The target is a LysR family transcriptional regulator from Enterobacteriaceae, possibly a single domain of it: MTLTQINSLLAVLDYGGFTEASKRLFMTQSAVSQAIAALEQELGVNILLRDRRKAIQLTTAGHRIVHHLRAINREVNAVKDIAEQEKQNP

The starting nanobody, numbered sequentially along its chain, is: QVQLVESGGGLVQAGGSLRLSCAASGSSFSRAGMGWYRQAPGKERELVAAIISADQINYADSVKGRFTISRDNAKNTVYLQMNSLKPEDTAVYYCNFQKRPGIYYSGDDDDYWGKGTPVTVSS

Here is the predicted structure of the unmutated complex.
Amino acid sequence: MTLTQINSLLAVLDYGGFTEASKRLFMTQSAVSQAIAALEQELGVNILLRDRRKAIQLTTAGHRIVHHLRAINREVNAVKDIAEQEKQNP
Amino acid sequence: QVQLVESGGGLVQAGGSLRLSCAASGSSFSRAGMGWYRQAPGKERELVAAIISADQINYADSVKGRFTISRDNAKNTVYLQMNSLKPEDTAVYYCNFQKRPGIYYSGDDDDYWGKGTPVTVSS
Repeated sequence: MTLTQINSLLAVLDYGGFTEASKRLFMTQSAVSQAIAALEQELGVNILLRDRRKAIQLTTAGHRIVHHLRAINREVNAVKDIAEQEKQNP
Repeated sequence: QVQLVESGGGLVQAGGSLRLSCAASGSSFSRAGMGWYRQAPGKERELVAAIISADQINYADSVKGRFTISRDNAKNTVYLQMNSLKPEDTAVYYCNFQKRPGIYYSGDDDDYWGKGTPVTVSS
């Protein structure tokens, strides 16, 4: 499980699509899709619903997993923010 | 507020070269992520190349070995050197700036776009 996979999933959810997420992440649209598929394959469950007729939606397992992935993302961002502050105030 | 100005687009024959420039103004960008996207008529905007950090550069597979992204931090400018151009490279090329590259934050969009510069590659 990688930070790229977590960021890809959360960006798709928050920006409402793969195209919008890819723009925010400096990734191709296919790379975003592949990152999410790889995350689901490793976990052995689907997080996103596979219905192209509807907006992006979570499975039941997806709702529970995303809660924890958001916590992980917040801690990673906190670490990066501290590192950036130290570069400005060595 | 970040402002982006692209230049260097135009008409070129297949096999030719162009160099795109994107100058950023409005604040210091030495730690920002910068990239180039393109959009062909009737297609979605796609990543071409990005500099995420000093040692992280991403290219689309379709341009690897032909395009080179670089930046001049003193001028807050990113360049895209496009060699061995193909008709498939015909698109509007957009400069993109991210204040906090490699970090995802919900609800805060530090993402800025230029107006775009058209590139046409004739066969």

Every structure and effect described here comes from computation, with no experiment behind it.

We begin with G33S in CDR1 and Y104M in CDR3. This mutant is predicted to bind less tightly than the starting design, our reference. One swap adds a small polar side chain, and the other trades an aromatic ring for a flexible chain. Neither design settles into a reliable pose, so we have no contacts to explain the difference.

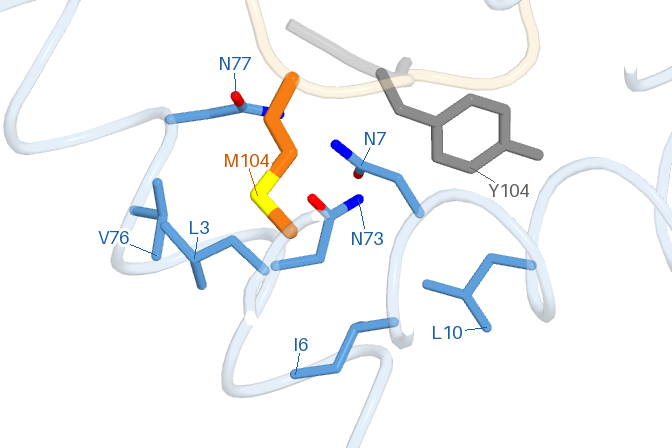
Y104M near the target's Asn7, Leu10, Asn73 and Asn77, with the old side chain in gray, the new one in orange and target residues in blue. Here and below, any dashes link polar atoms that lie close in one sampled model; a bond that most other predictions lack is treated as absent in the text.

Next is I103H, in CDR3. Its predicted interface is likely worse than that of the reference. A greasy, branched side chain becomes a polar ring, but with the pose still uncertain we cannot say what either one meets.

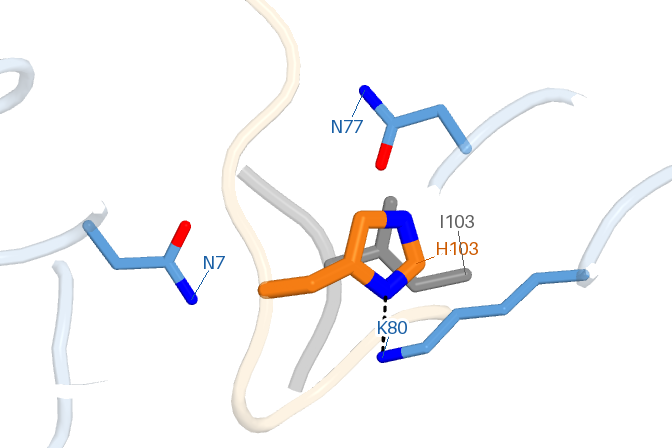
I103H with the target's Asn7, Asn77 and Lys80.

Swapping in R31Y, in CDR1, is expected to leave the nanobody a weaker binder. It removes a positive charge, though again there is no dependable pose in which to interpret the loss.

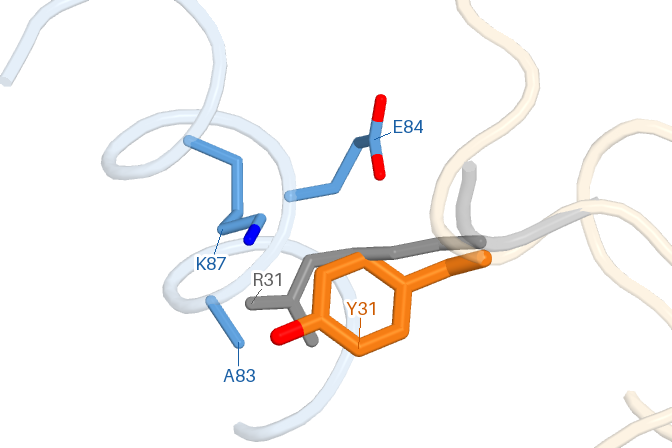
R31Y with the target's Ala83, Glu84 and Lys87, the old binder laid onto the new pose.

Now take N96E with Y104S, both in CDR3. The prediction for this pair is reduced affinity. The mutant gains an acid and loses a large ring, and its placement remains unresolved. Both mutants lacking the binder's Tyr104 have fared worse, but each carried a second swap.

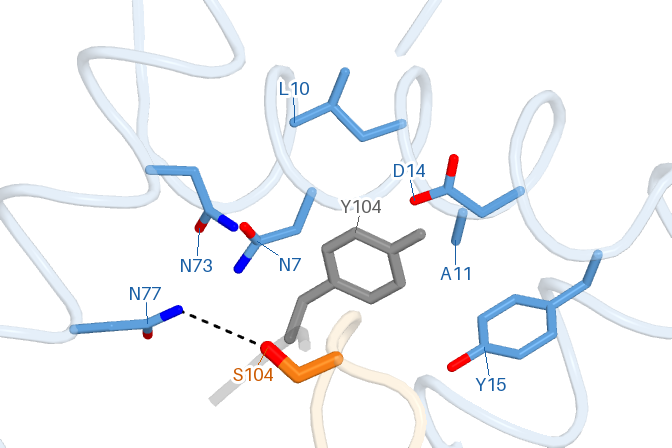
Y104S with target residues including Asn7, Leu10, Asp14 and Tyr15.

With Y105R, also in CDR3, the complex is predicted to hold together more tightly than with the reference. We now have a credible pose. The new arginine lies against the target's Asn77 and forms a salt bridge with its Asp81, both helical residues. A long, positive side chain suits that acidic spot in a way tyrosine cannot, and plausibly anchors the loop. This mutant becomes the reference.

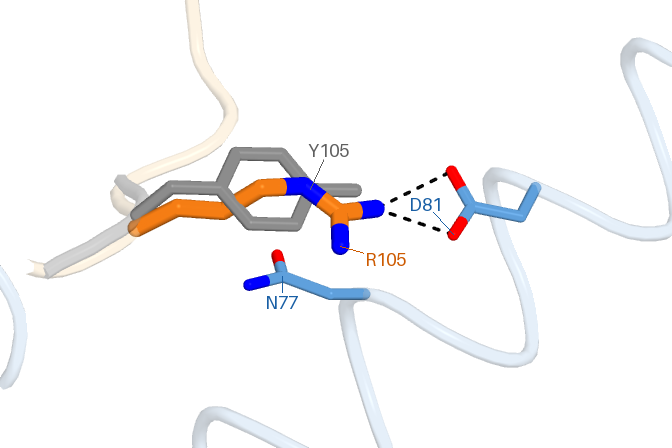
Y105R with the target's Asn77 and Asp81.

Then come M34L in CDR1 and I103V in CDR3. The modelled interface is likely worse than the reference's. The binder's Met34 had only grazed the target's Phe26, while its Ile103 rested on the target's Asn77 and Lys80. Both swaps are conservative, yet the pose becomes uncertain, and we cannot tell which is responsible.

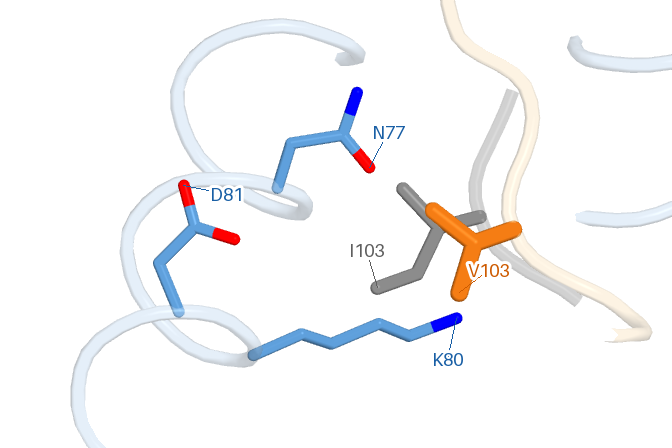
I103V with the target's Asn77, Lys80 and Asp81.

Putting in A50S, in CDR2, and P101K, in CDR3, is expected to make a far weaker binder. In the reference, Ala50 sits against the target's Phe26, and Pro101 makes no lasting contact. The mutant has no well-defined pose. A hydroxyl may be unwelcome beside that ring, or the loop may need proline's stiffness.

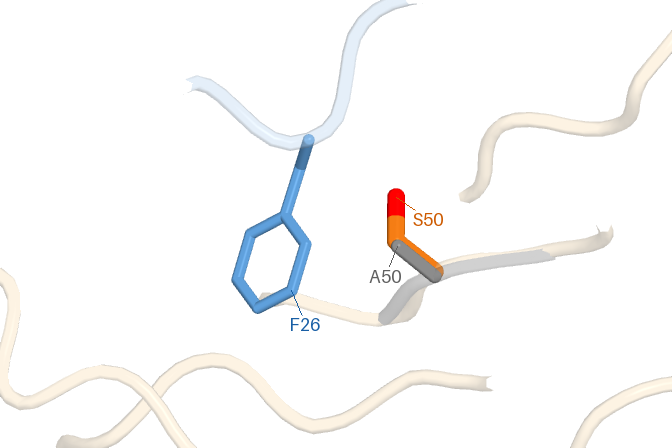
A50S with the target's Phe26, the mutant laid onto the earlier design's pose.

We return to I103V, this time with D111V, also in CDR3. The predicted effect is a large gain in affinity. Val103 keeps the contact with the target's Lys80 but not with Asn77. The binder's Asp111 had packed against the target's Arg24 and formed a salt bridge with it, whereas valine only brushes it.

Why might giving up a salt bridge pay? Elsewhere, the binder's framework residues Tyr37 and Trp113 gain contacts with the target's Ser22 and Lys23, respectively, and the backbone of its Gly107 hydrogen-bonds to the target's Tyr15. Perhaps the nanobody seats better as a whole. Since I103V also appeared in a losing pair, D111V is tempting to credit, but neither is tested alone. Both enter the reference.

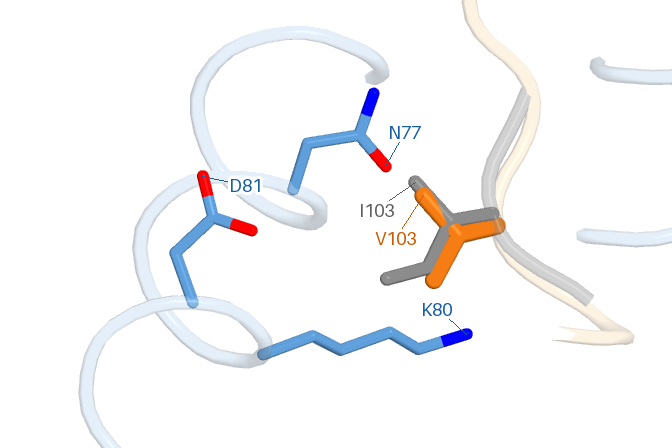
I103V with the target's Asn77, Lys80 and Asp81.

The next mutant combines I52V in CDR2 with V111D, restoring the aspartate. Its complex is predicted to be far less tight than the reference's. Ile52 had leaned on the target's Phe26, and Val111 lightly on its Arg24, but now no pose is convincing. This fits a preference for valine at binder position 111, although trimming the side chain beside Phe26 could also be to blame.

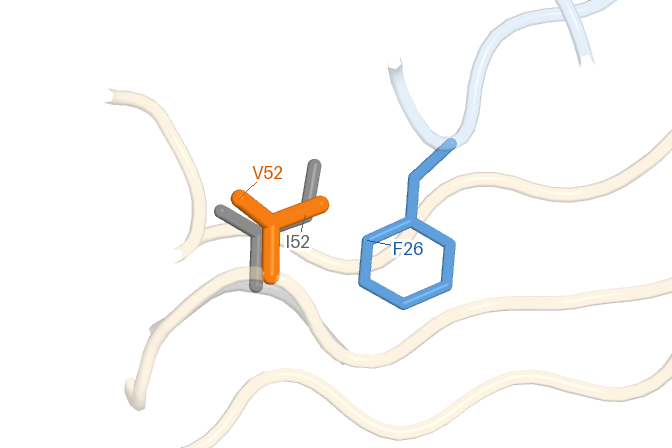
I52V with the target's Phe26.

Consider Y104W and D108W, two tryptophans in CDR3. Here the computed interface is likely far worse than that of the reference. The binder's Tyr104 nestles against the target's Asn7, Leu10, Ala11, Asp14 and Tyr15, hydrogen-bonds to Asp14, and uses its backbone to bond to Asn73 and Asn77. Tryptophan keeps all of this and reaches the target's Arg24 too. Trp108, however, loses the aspartate's faint contacts with the target's Tyr15 and Arg24.

Other contacts shift both ways: the binder's Pro101 reaches the target's Phe26, for instance, while its Ser106 and Gly107 let go of the target's Asp14 and Tyr15. The extra bulk may displace that stretch of loop, but the contacts do not clearly explain so large a drop.

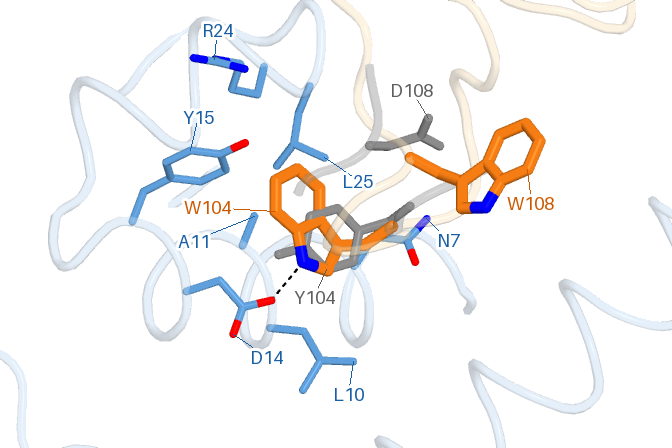
Y104W and D108W with target residues including Leu10, Asp14, Tyr15 and Arg24.

Swapping in D55T, in CDR2, should leave about as good a binder, by prediction. Neither aspartate nor threonine makes a persistent contact with the target, which probably explains why losing the charge matters so little. We keep the reference.

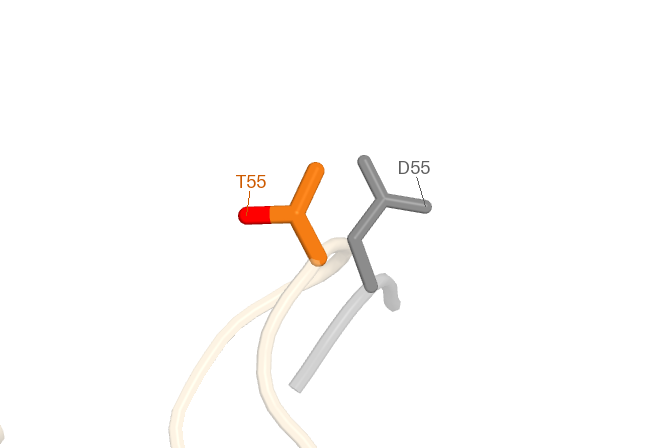
D55T, with no target residue close enough to be drawn.

Now we have M34W in CDR1 and N96W in CDR3. This pair is predicted to reduce affinity sharply. Trp34 loses methionine's slight touch on the target's Phe26, while Trp96 lies against that ring as asparagine did. The binder's Tyr37 loses its packing on the target's Ser22 and Lys23, and its hydrogen bond to the Ser22 backbone. New contacts, including a salt bridge from the binder's Glu44 to that lysine, do not compensate. One or both large rings may be crowding the surface that receives Phe26.

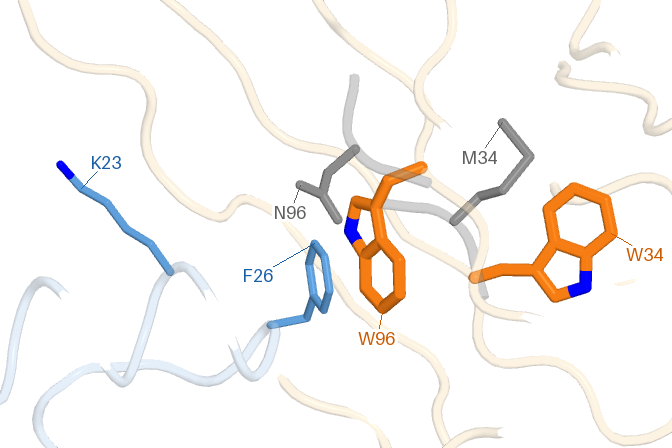
N96W and M34W with the target's Lys23 and Phe26.

With S106Y, in CDR3, the complex is predicted to be tighter than with the reference. Serine lay against the target's Asp14 alone, and tyrosine covers Tyr15 as well. The binder's Tyr37, Arg45 and Gln98 also gain contacts with the target's Lys23 or Arg24. In exchange, the binder's Tyr104 stops packing on Asp14, though it keeps its hydrogen bond, and Gly107 loses its bond to Tyr15. This is a single swap, so the credit is its own, probably because a ring covers this helical surface better. It joins the reference.

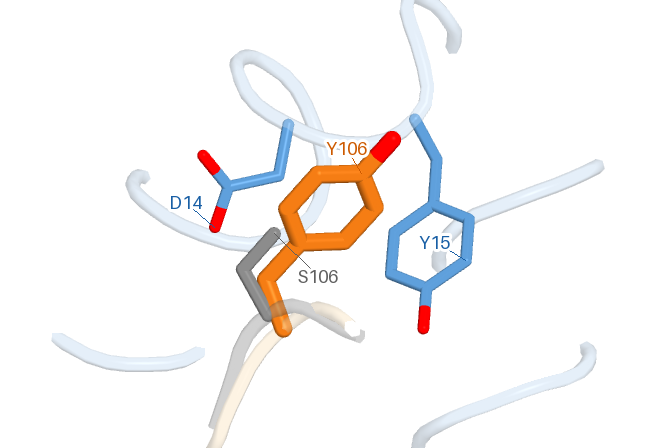
S106Y with the target's Asp14 and Tyr15.

Next come Q98W and V103S, both in CDR3. The predicted interface is likely far worse than the reference's. Gln98 had hydrogen-bonded to both the side chain and backbone of the target's Arg24, while touching its Phe26. Val103 had packed on the target's Asn77 and Lys80, with a backbone bond to Arg24. Tryptophan cannot reproduce the amide's bonding, and serine offers less nonpolar surface. Either could explain why the mutant has no reliable pose.

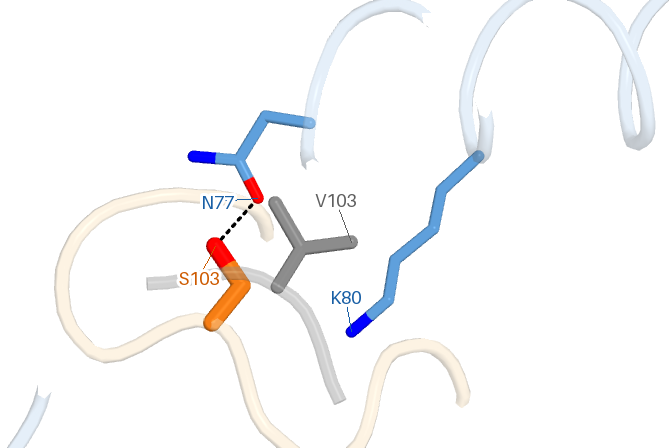
V103S with the target's Asn77 and Lys80.

Introducing G35L in CDR1 and Y104E in CDR3 is expected to give a far weaker binder. The pose again becomes uncertain. Gly35 just grazed the target's Phe26, and there may be no room for leucine. Glutamate removes the widely engaged ring of the binder's Tyr104 and would bring a negative charge near the target's Asp14. Both are plausible causes, and we cannot separate them.

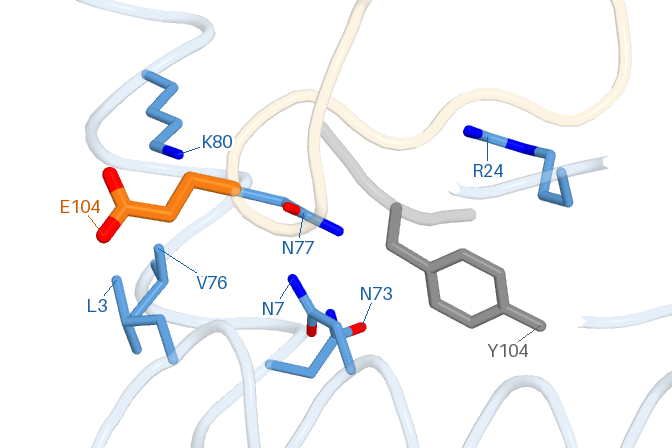
Y104E with target residues including Asn7, Arg24, Asn73 and Asn77, the mutant laid onto the earlier design's pose.

Now take Y59F in CDR2 with G102D in CDR3. The prediction is enhanced affinity. Phe59 gives up tyrosine's marginal contact with the target's Thr28. Asp102 keeps the backbone hydrogen bond that glycine made to the target's Lys80, while the binder's Arg100 trades a bond to that lysine's backbone for packing on the target's Glu84. An acid might suit the nearby lysine, but no salt bridge appears, and the contacts leave the gain largely unexplained. Both swaps go into the reference.

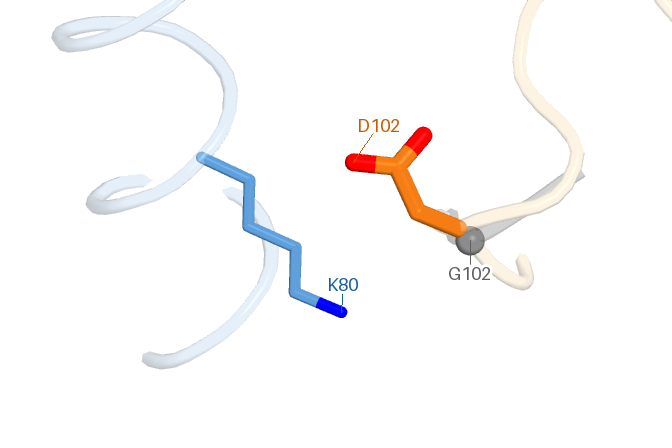
G102D with the target's Lys80.

We revisit R31Y, in CDR1, on this background. The complex is predicted to be about as tight as the reference's. Arg31 forms a salt bridge with the target's Glu84 but also sits near its positive Lys87. Tyrosine only skims Lys87, and the binder's Arg100 regains its bond to the target's Lys80 backbone. Losing an attraction and a repulsion together may roughly cancel here. The same swap hurt the starting design, so its effect seems to depend on context. Arginine stays.

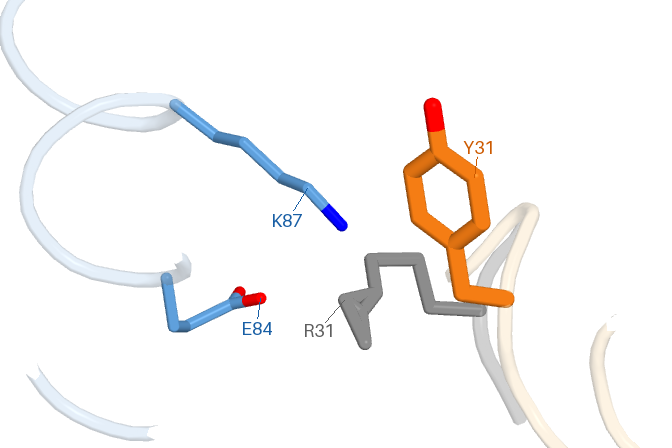
R31Y with the target's Glu84 and Lys87.

The best design overall carries Y59F, G102D, I103V, Y105R, S106Y and D111V. It is predicted to bind far better than the start, with a confidently modelled interface.

Its sequence is: QVQLVESGGGLVQAGGSLRLSCAASGSSFSRAGMGWYRQAPGKERELVAAIISADQINFADSVKGRFTISRDNAKNTVYLQMNSLKPEDTAVYYCNFQKRPDVYRYGDDDVYWGKGTPVTVSS

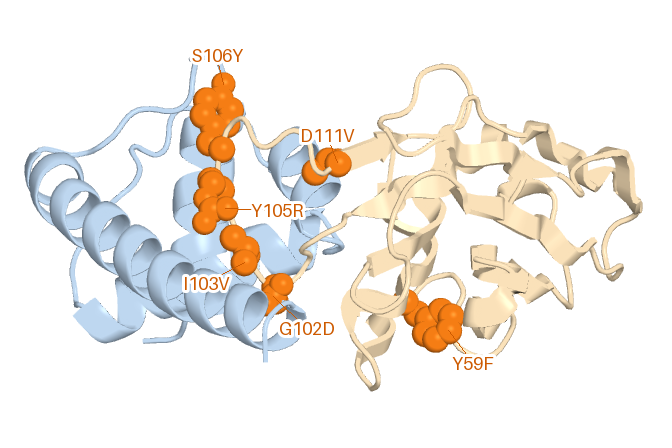
The whole final complex, with the target in pale blue, the binder in pale orange and the side chains that differ from the start as orange spheres.

So what does this target want? Along its helices, the predictions favor a CDR3 with a positive side chain at 105 to meet the target's Asp81, and an aromatic ring at 106 over its Asp14 and Tyr15. Those two preferences rest on single swaps. The binder's Arg100 also pairs with Asp81, and its Tyr104 spans the target's Asn7, Leu10, Ala11 and Tyr15 while bonding to Asp14. Every mutant replacing that tyrosine fared worse, though always with a second swap. Modest nonpolar side chains appear to suit binder position 103, against the target's Lys80, and 111, against its Arg24, where the binder's Gln98 supplies hydrogen bonds.

The other anchor is the target's loop residue Phe26, surrounded by the binder's Tyr37, Leu47, Ala50, Ile52, Asn96 and Gln98. Next to it, the binder's Tyr37 and Trp113 hold the target's Lys23. The predictions favor leaving this surface as it is. On the evidence of paired swaps, they argue against bulk at binder positions 34, 35, 96, 98 and 108, against serine at 50 or a shorter side chain at 52, and against an acid at 104 or 111.